Substitutions in an antibody Fv against a DUF3768 protein

The target was a DUF3768 domain-containing protein from Sphingomonadales.

Target sequence: MINFAELTPEQKAAYVEKVAGLNDQLRANINSPAPNIVVMTQGILAMVDSNPIIAVARQMELMFIVGNYANFSEDNNPHGERDFGDFEWRGVRCYWKIDYYDRQTEWGSPDPSDPGVTCRVLTILRADEY

Starting heavy chain (HC) and light chain (LC), each numbered sequentially: VH: QVQLQESGPGLVKPSETLSLTCTVSGFSISSAKSHWVRQAPGKGLEWLGVISYYGSADYNTPFTSRLTISVDTSKNQFSLKLSSVTAADTAVYYCAREDHGLIDHWGQGTLVTVSS VL: EIVLTQSPDFQSVTPKEKVTITCRASQSVSLRLHWYQQKPDQSPKLLIKHADILDSGIPSRFSGSGSGTDFTLTINSLEAEDAATYYCQQSRGTLWTFGQGTKLEIK

In silico complex, binder last:
Amino acid sequence: MINFAELTPEQKAAYVEKVAGLNDQLRANINSPAPNIVVMTQGILAMVDSNPIIAVARQMELMFIVGNYANFSEDNNPHGERDFGDFEWRGVRCYWKIDYYDRQTEWGSPDPSDPGVTCRVLTILRADEY
Amino acid sequence: QVQLQESGPGLVKPSETLSLTCTVSGFSISSAKSHWVRQAPGKGLEWLGVISYYGSADYNTPFTSRLTISVDTSKNQFSLKLSSVTAADTAVYYCAREDHGLIDHWGQGTLVTVSS
Amino acid sequence: EIVLTQSPDFQSVTPKEKVTITCRASQSVSLRLHWYQQKPDQSPKLLIKHADILDSGIPSRFSGSGSGTDFTLTINSLEAEDAATYYCQQSRGTLWTFGQGTKLEIK
């Protein structure tokens, strides 16, 4: 267990960049997230289609948008974790967010920089579901 | 059952250090950012600062020289120290949990009075 | 520092009336503005997030609007339990600020 009180500012910055890099990896591998989890809310699922060809195309578009998200700034990423973003999809305001759980998803992660003890959950949701 | 509970002395003498602890249950402080907010009697809310679980803190500008926020993830607690207090620091002090830019849970608050 | 100025500071209102409270930011906060309700002797409670999204369990008579620098909280058909102080809060970046508050009292 890391004693964060003893880290220098440089070590804290490196720690945060490691956490952010793991968040990027989840998004980059959004179609094969295991052992992490990607969740789409009911409102997002309702925006795909009953036609299976259209549904696949819409899901692929959504996953591409989230996986390639790069619109970070001090305004929406003030702590540097790259764990939250807003986007528009099919005329609807949407968010994605990453939360850090333990591997059983029962409690918060004891160390988000350690994939061995962390399950990242990426949630894609409509703004009106937030 | 997310809960935040402030604790510490309710009376502090001028020029001394005000010290408070927030004990958290129902979530790990490593899953959220932790805030202190205060409210002087009859006045509005004043944001004091934030700390991450990795110990990086940001303080409201007037407090940068007097305020220290710290975190102890092993105890699921975070703390506030405000040095060189005056009567102007008399307030109800709230600890709070952030959800991506907003406060979704507040402690019940604790009144700290600065008096001789 | 981003200053949030609410208007009015105080308003005495009649039940069933429509109430409008404004929040003006000294610089753009995009949609990163939130509203809290605080009843006497209670902790604040989240009401509206990201300008116009009601928090879970908040009655539909509350609504929010705005973006950038000008934001509005509306209470449609005021009820007696809505007597409280309302605060806006911005979250653009790490340095947060609150508005000075708007106190609503029932006539």

Every structure and binding outcome described here was computed, and none was measured.

The first design combined HC S30→D, HC K33→P and LC R32→E, and predicted binding was much weaker than for the starting reference. No reliable complex emerged. HC K33 and LC R32 had formed salt bridges with target E81 and D86, while HC S30 had hydrogen-bonded to the backbone of target S109. Removing positive charge and adding negative charge probably suited this acidic surface poorly.

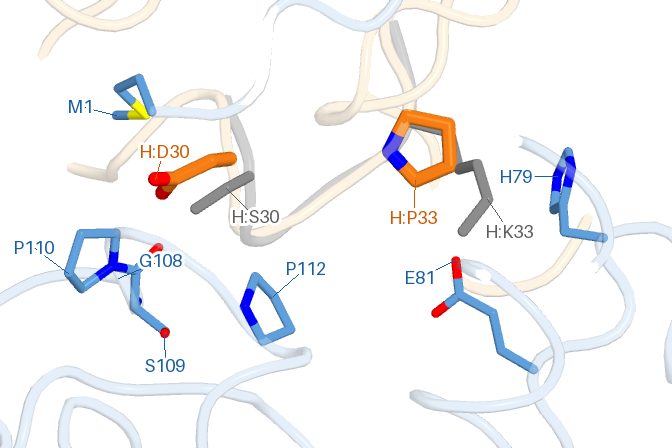
HC S30→D and K33→P near target H79, E81 and S109, with old side chains in gray, new ones in orange and target residues in blue. In every panel, a dashed line is a polar contact in that particular model; a bond that most other predictions lack is treated as absent in the text.

LC L31→W, H50→Q and G93→Y were expected to hurt badly, and the Fv could not be placed with confidence. In the reference, LC L31 lay against target R93, LC H50 against target Y95 and Y130, and LC G93 shared a backbone hydrogen bond with target D75. The added rings may have been too bulky.

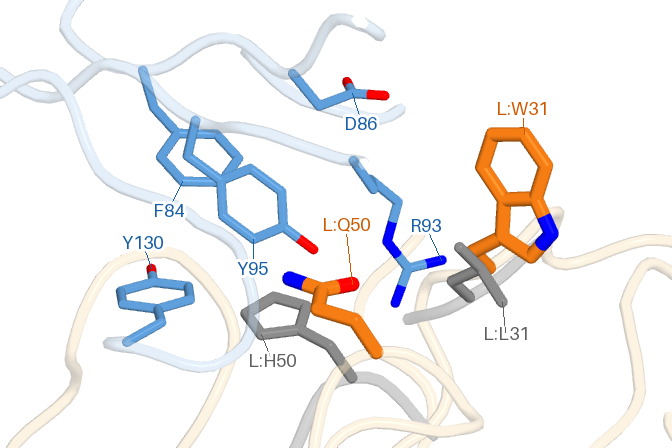
LC H50→Q and L31→W beside target R93, Y95 and Y130.

With HC Y54→R, LC L31→Y and LC D52→S, predicted binding was again far weaker, and the binding mode was uncertain. Arginine put a charge where tyrosine had covered the hydrophobic target residues F4, Y15 and V16. Serine removed the charge that had paired LC D52 with target R93. Either could have been costly.

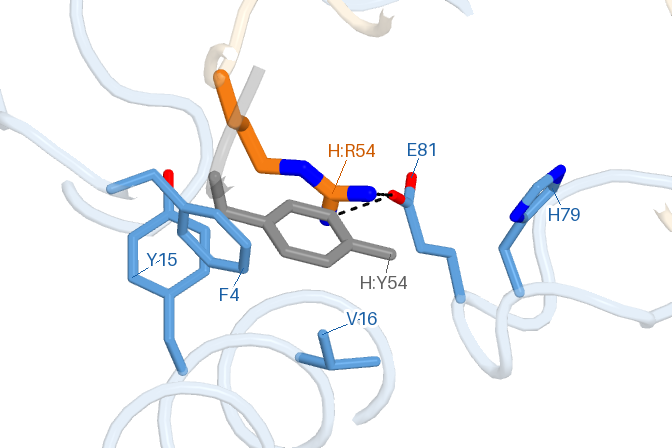
HC Y54→R beside target F4, Y15 and V16.

HC F27→W, HC H100→F and LC D52→Y were predicted to be strongly deleterious. HC W27 gained contact with target Y101, W107 and G108, and HC F100 stayed against target F84 and K97. However, target R93 lost both its salt bridge to LC D52 and its packing with LC L31, which may have outweighed the extra aromatic contact.

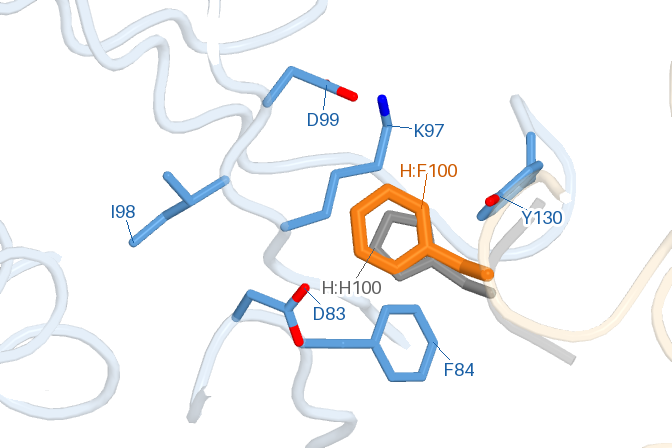
HC H100→F among target D83, F84 and K97.

The next design carried HC H100→V, LC L31→W and LC H50→E, and its predicted binding fell sharply. It gave no dependable structure to inspect. Both histidines had rested on aromatic target residues, HC H100 on F84 and LC H50 on Y95 and Y130, and valine and glutamate may have been poor replacements for flat rings.

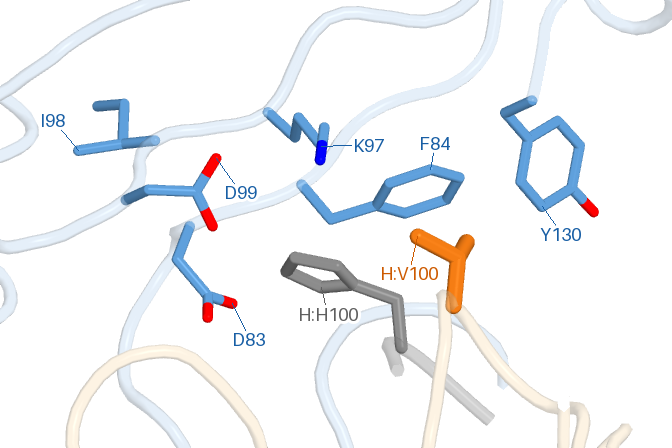
HC H100→V near target D83, F84 and K97.

On its own, HC H100→E was expected to hurt greatly. The histidine had nestled against target F84 and K97, whereas the glutamate design found no convincing fit. Although target K97 offered a positive charge, target D83 and D99 were also nearby, so repulsion may have compounded the loss of the ring.

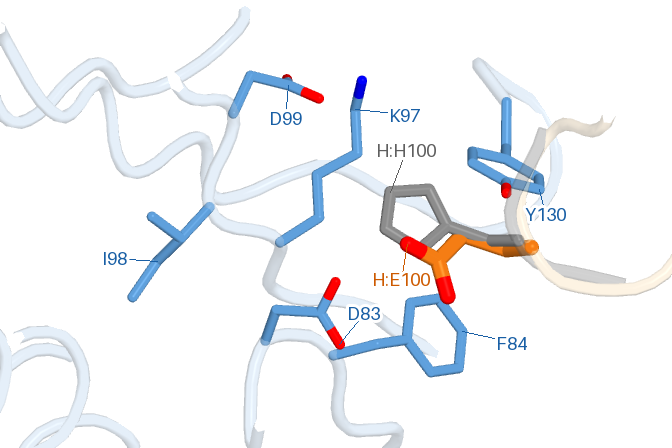
HC H100→E with target D83, F84, K97 and D99.

LC L31→Y, R32→H and T94→H weakened predicted binding. LC Y31 kept the contact with target R93, and LC H94 added a hydrogen bond to the backbone of target P78. LC H32, though, only grazed target D75 and N76 and lacked the arginine's salt bridge to target D86. The cost could not be assigned to one substitution.

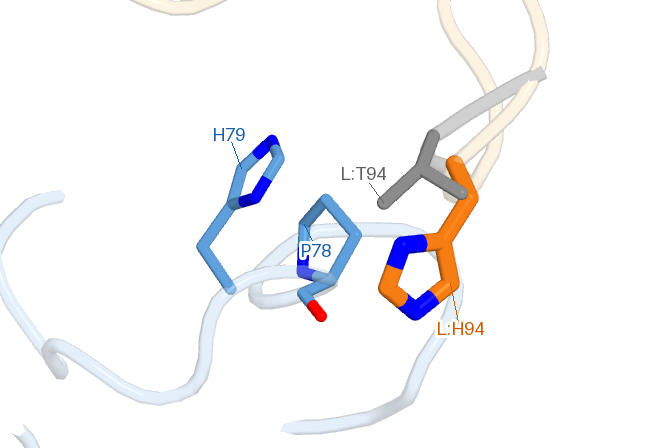
LC T94→H beside target P78 and H79.

LC T94→A was predicted to be beneficial, and this design became the reference. Threonine had packed against target P78, while alanine merely brushed P78 and H79. Elsewhere, HC Y54 gained a hydrogen bond to the backbone of target H79, and LC R32 traded its salt bridge with target D86 for contact with D75. The smaller side chain may have let the Fv settle differently, but the contacts did not clearly explain the gain.

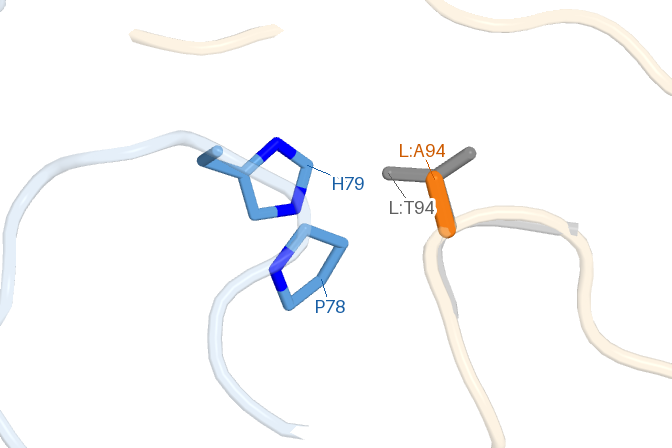
LC T94→A beside target P78 and H79.

On that background, LC R92→Y made predicted binding much weaker. Tyrosine still touched target D75 but could not keep the salt bridge. The hydrogen bonds from LC G93 to target D75 and from HC Y54 to target H79 also disappeared. LC R32 picked up salt bridges to target D75 and D86, apparently without making up the difference.

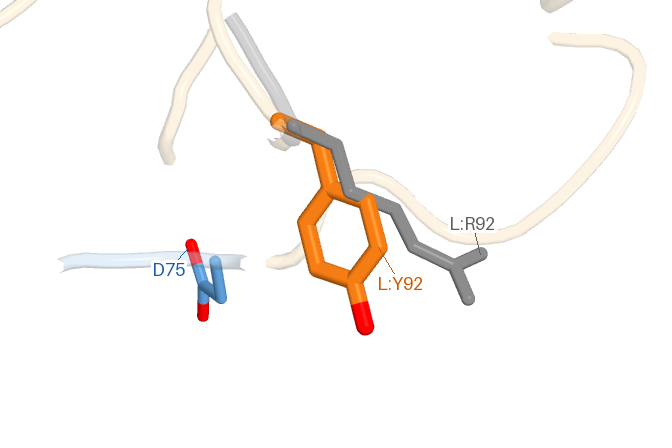
LC R92→Y next to target D75.

Together, HC D58→S, HC H100→K and LC R32→N were expected to hurt. The lysine looked well accommodated, pairing with target D83, touching F84 and hydrogen-bonding to the I98 backbone. But it gave up the histidine's contact with target K97, LC N32 lost touch with target D75, and HC S58 lost a faint contact with target H79.

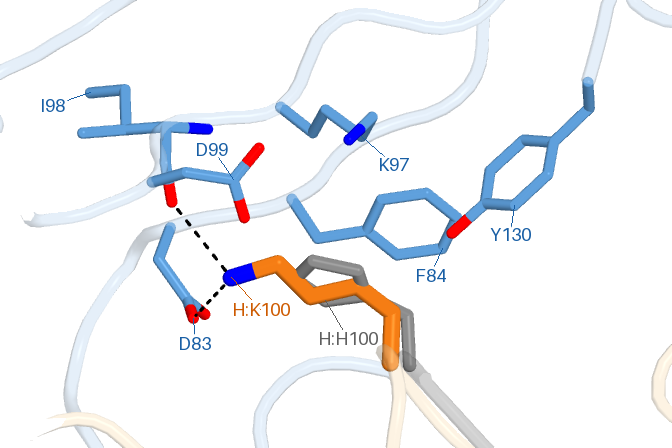
HC H100→K among target D83, F84, K97 and I98.

HC K33→Q, HC G55→A and LC I53→L were predicted to be about neutral, so the reference stayed. HC Q33 replaced the salt bridge to target E81 with a hydrogen bond. HC A55 kept the backbone bond to target K12 and reached F4, while LC L53 held target Y95 and A127 and exchanged Y130 for R93. Largely preserved interactions probably explained the similar result.

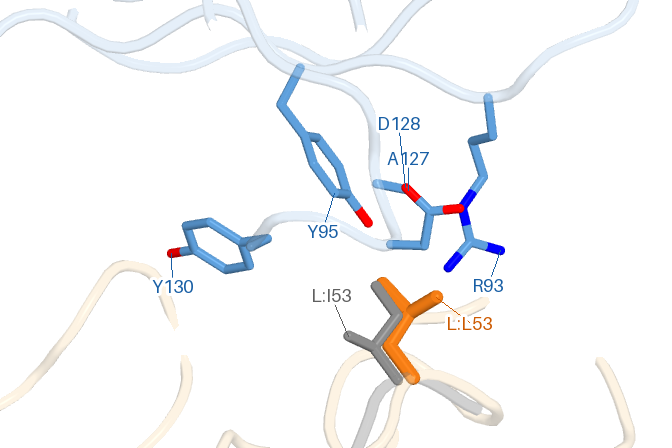
LC I53→L near target R93, Y95, A127 and Y130.

Predicted binding dropped steeply with HC G26→W, S30→L and S31→F. HC F31 settled against target Y100 and G108, but neither HC W26 nor HC L30 found a lasting partner. The hydrogen bond from HC S30 to target S109 was gone, as was the contact of HC S28 with target W107. This loop may have needed small polar residues more than hydrophobic bulk.

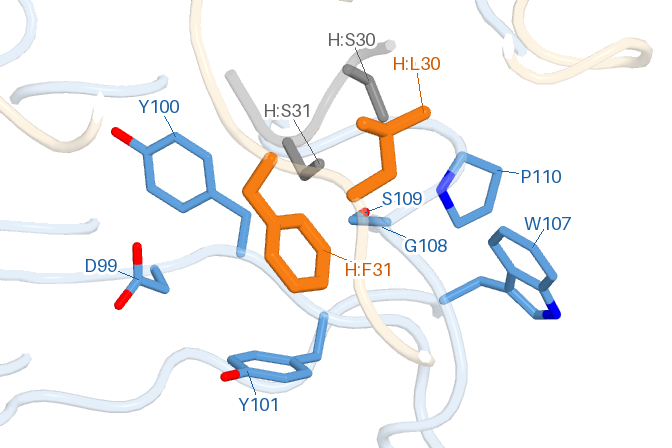
HC S31→F and S30→L beside target Y100, G108 and S109.

HC I29→S, HC Y53→H and LC L95→K were expected to help, and all were carried into the new reference. Where isoleucine had made no stable contact, HC S29 hydrogen-bonded to target D99 and the Y100 backbone and touched Y101. Nearby, HC F27 gained packing on target Y101, T105 and E106. HC H53 swapped contact with target Y15 and P112 for a hydrogen bond to the S109 backbone, and LC K95 had no consistent target partner. The serine was a plausible contributor, though it was not introduced alone.

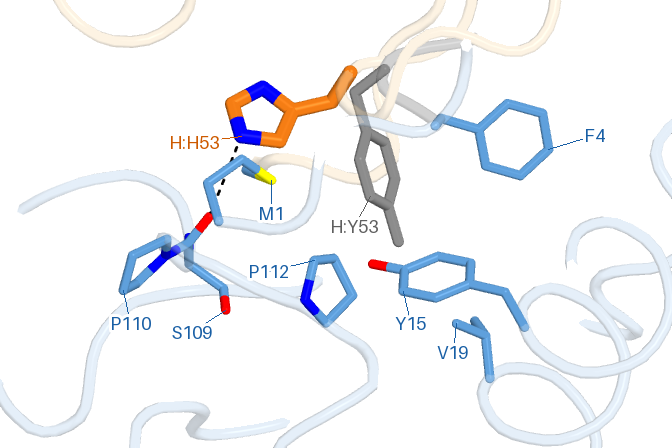
HC Y53→H near target Y15, S109 and P112.

A design with HC S29→A, HC Y54→H and LC K49→R was predicted to be highly deleterious. HC H54 still covered target F4, Y15 and V16, and LC R49 still held target Y130. HC A29, lacking a hydroxyl, lost the serine's contacts, and HC F27 came away from target Y101, T105 and E106. That loop seemed the likeliest source of the loss.

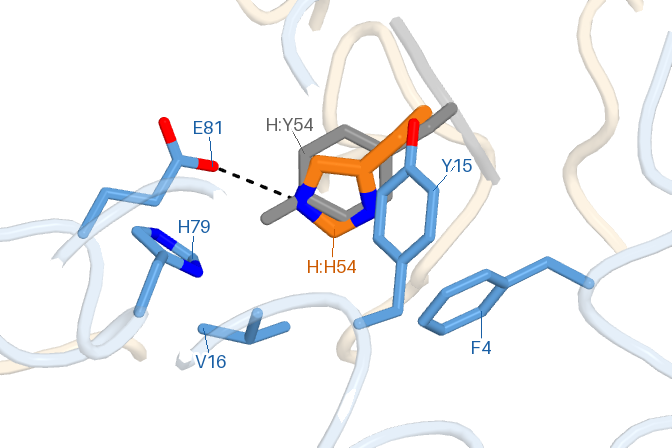
HC Y54→H with target F4, Y15, V16 and E81.

The single substitution HC S29→T gave weaker predicted binding. Threonine remained against target Y101 but made neither the hydrogen bond to target D99 nor that to the Y100 backbone. Its extra methyl group may have kept the hydroxyl from lining up. With the isoleucine and alanine designs, this suggested that the site needed both small size and a hydroxyl.

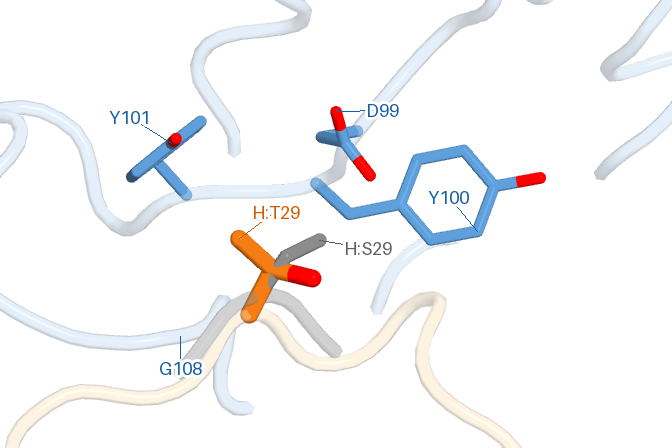
HC S29→T beside target D99, Y100 and Y101.

With HC F27→L, HC G101→R and LC R92→Y, predicted binding was stronger, and the design became the reference. HC R101 laid its long side chain against target P78 and F84, where glycine had offered no steady contact. HC L27 kept target Y101 and E106 and exchanged T105 for W107. LC Y92 again gave up the salt bridge, now touching target E74 as well as D75. Since that substitution had been strongly unfavorable alone, either its companions outweighed it or the changed background suited it better.

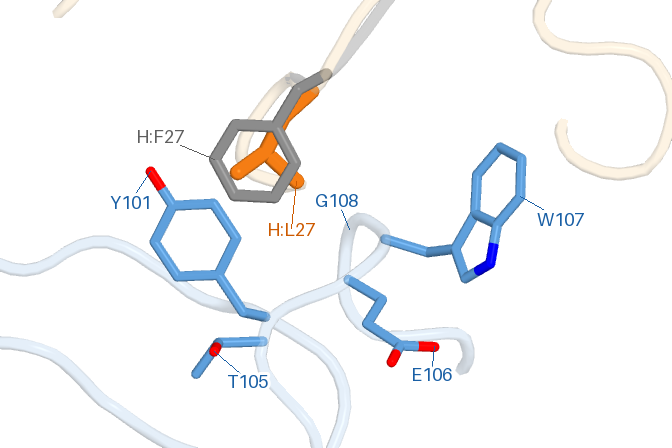
HC F27→L among target Y101, T105, E106 and W107.

HC S30→P was predicted to be deleterious. Serine had hydrogen-bonded to the backbones of target Y100 and S109, and proline has neither a backbone NH nor a hydroxyl to donate. It lay instead against target Y101, W107 and G108, while HC L27 lost its hold on target Y101, E106 and W107, suggesting that the loop had shifted.

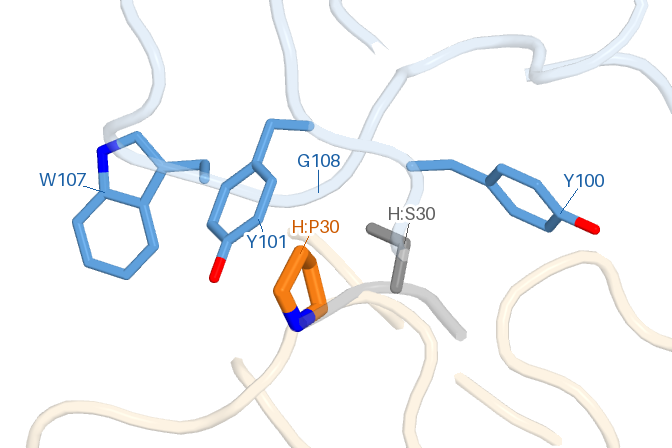
HC S30→P near target Y100, Y101, W107 and G108, with the old binder laid onto the new pose.

The best design overall therefore carried HC F27→L, I29→S, Y53→H and G101→R with LC R92→Y, T94→A and L95→K. Its predicted binding was far stronger than that of the starting Fv, and its interface was modelled with confidence.

Final sequences: VH: QVQLQESGPGLVKPSETLSLTCTVSGLSSSSAKSHWVRQAPGKGLEWLGVISHYGSADYNTPFTSRLTISVDTSKNQFSLKLSSVTAADTAVYYCAREDHRLIDHWGQGTLVTVSS VL: EIVLTQSPDFQSVTPKEKVTITCRASQSVSLRLHWYQQKPDQSPKLLIKHADILDSGIPSRFSGSGSGTDFTLTINSLEAEDAATYYCQQSYGAKWTFGQGTKLEIK

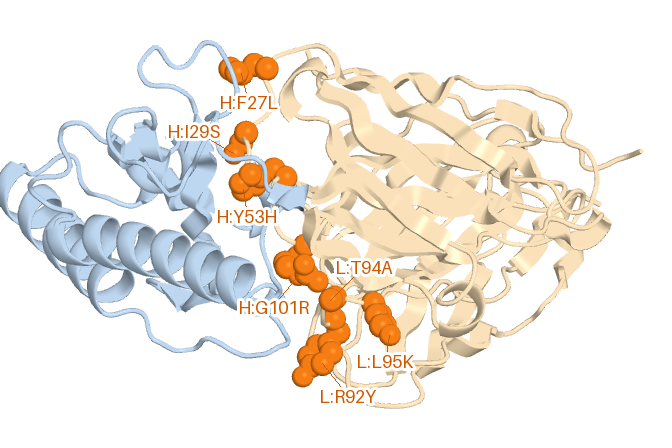
The whole final complex, with the target in pale blue, the binder in pale orange and side chains that differ from the start as orange spheres.

Taken together, the predictions favored small hydrogen-bonding side chains along target D99, Y100 and S109, most clearly serine at HC 29 and 30. They favored a ring at HC 54 over target F4, Y15 and V16, histidine at HC 100 beside target D83, F84 and K97, and alanine over threonine at LC 94. Leucine at HC 27 and arginine at HC 101 also supplied packing, though they were only tested as part of a group.

The acidic target residues D75, E81 and D86 were matched by LC R32 and HC K33, with glutamine apparently tolerated at the latter. LC D52 paired with target R93, while LC K49 and H50 held target Y130. The clearest substitutions to avoid were glutamate at HC 100, threonine at HC 29 and proline at HC 30, along with tyrosine at LC 92 as a lone change. Designs that removed several charge pairs or loaded the HC serine loop with bulky hydrophobic residues were also predicted to bind much more weakly.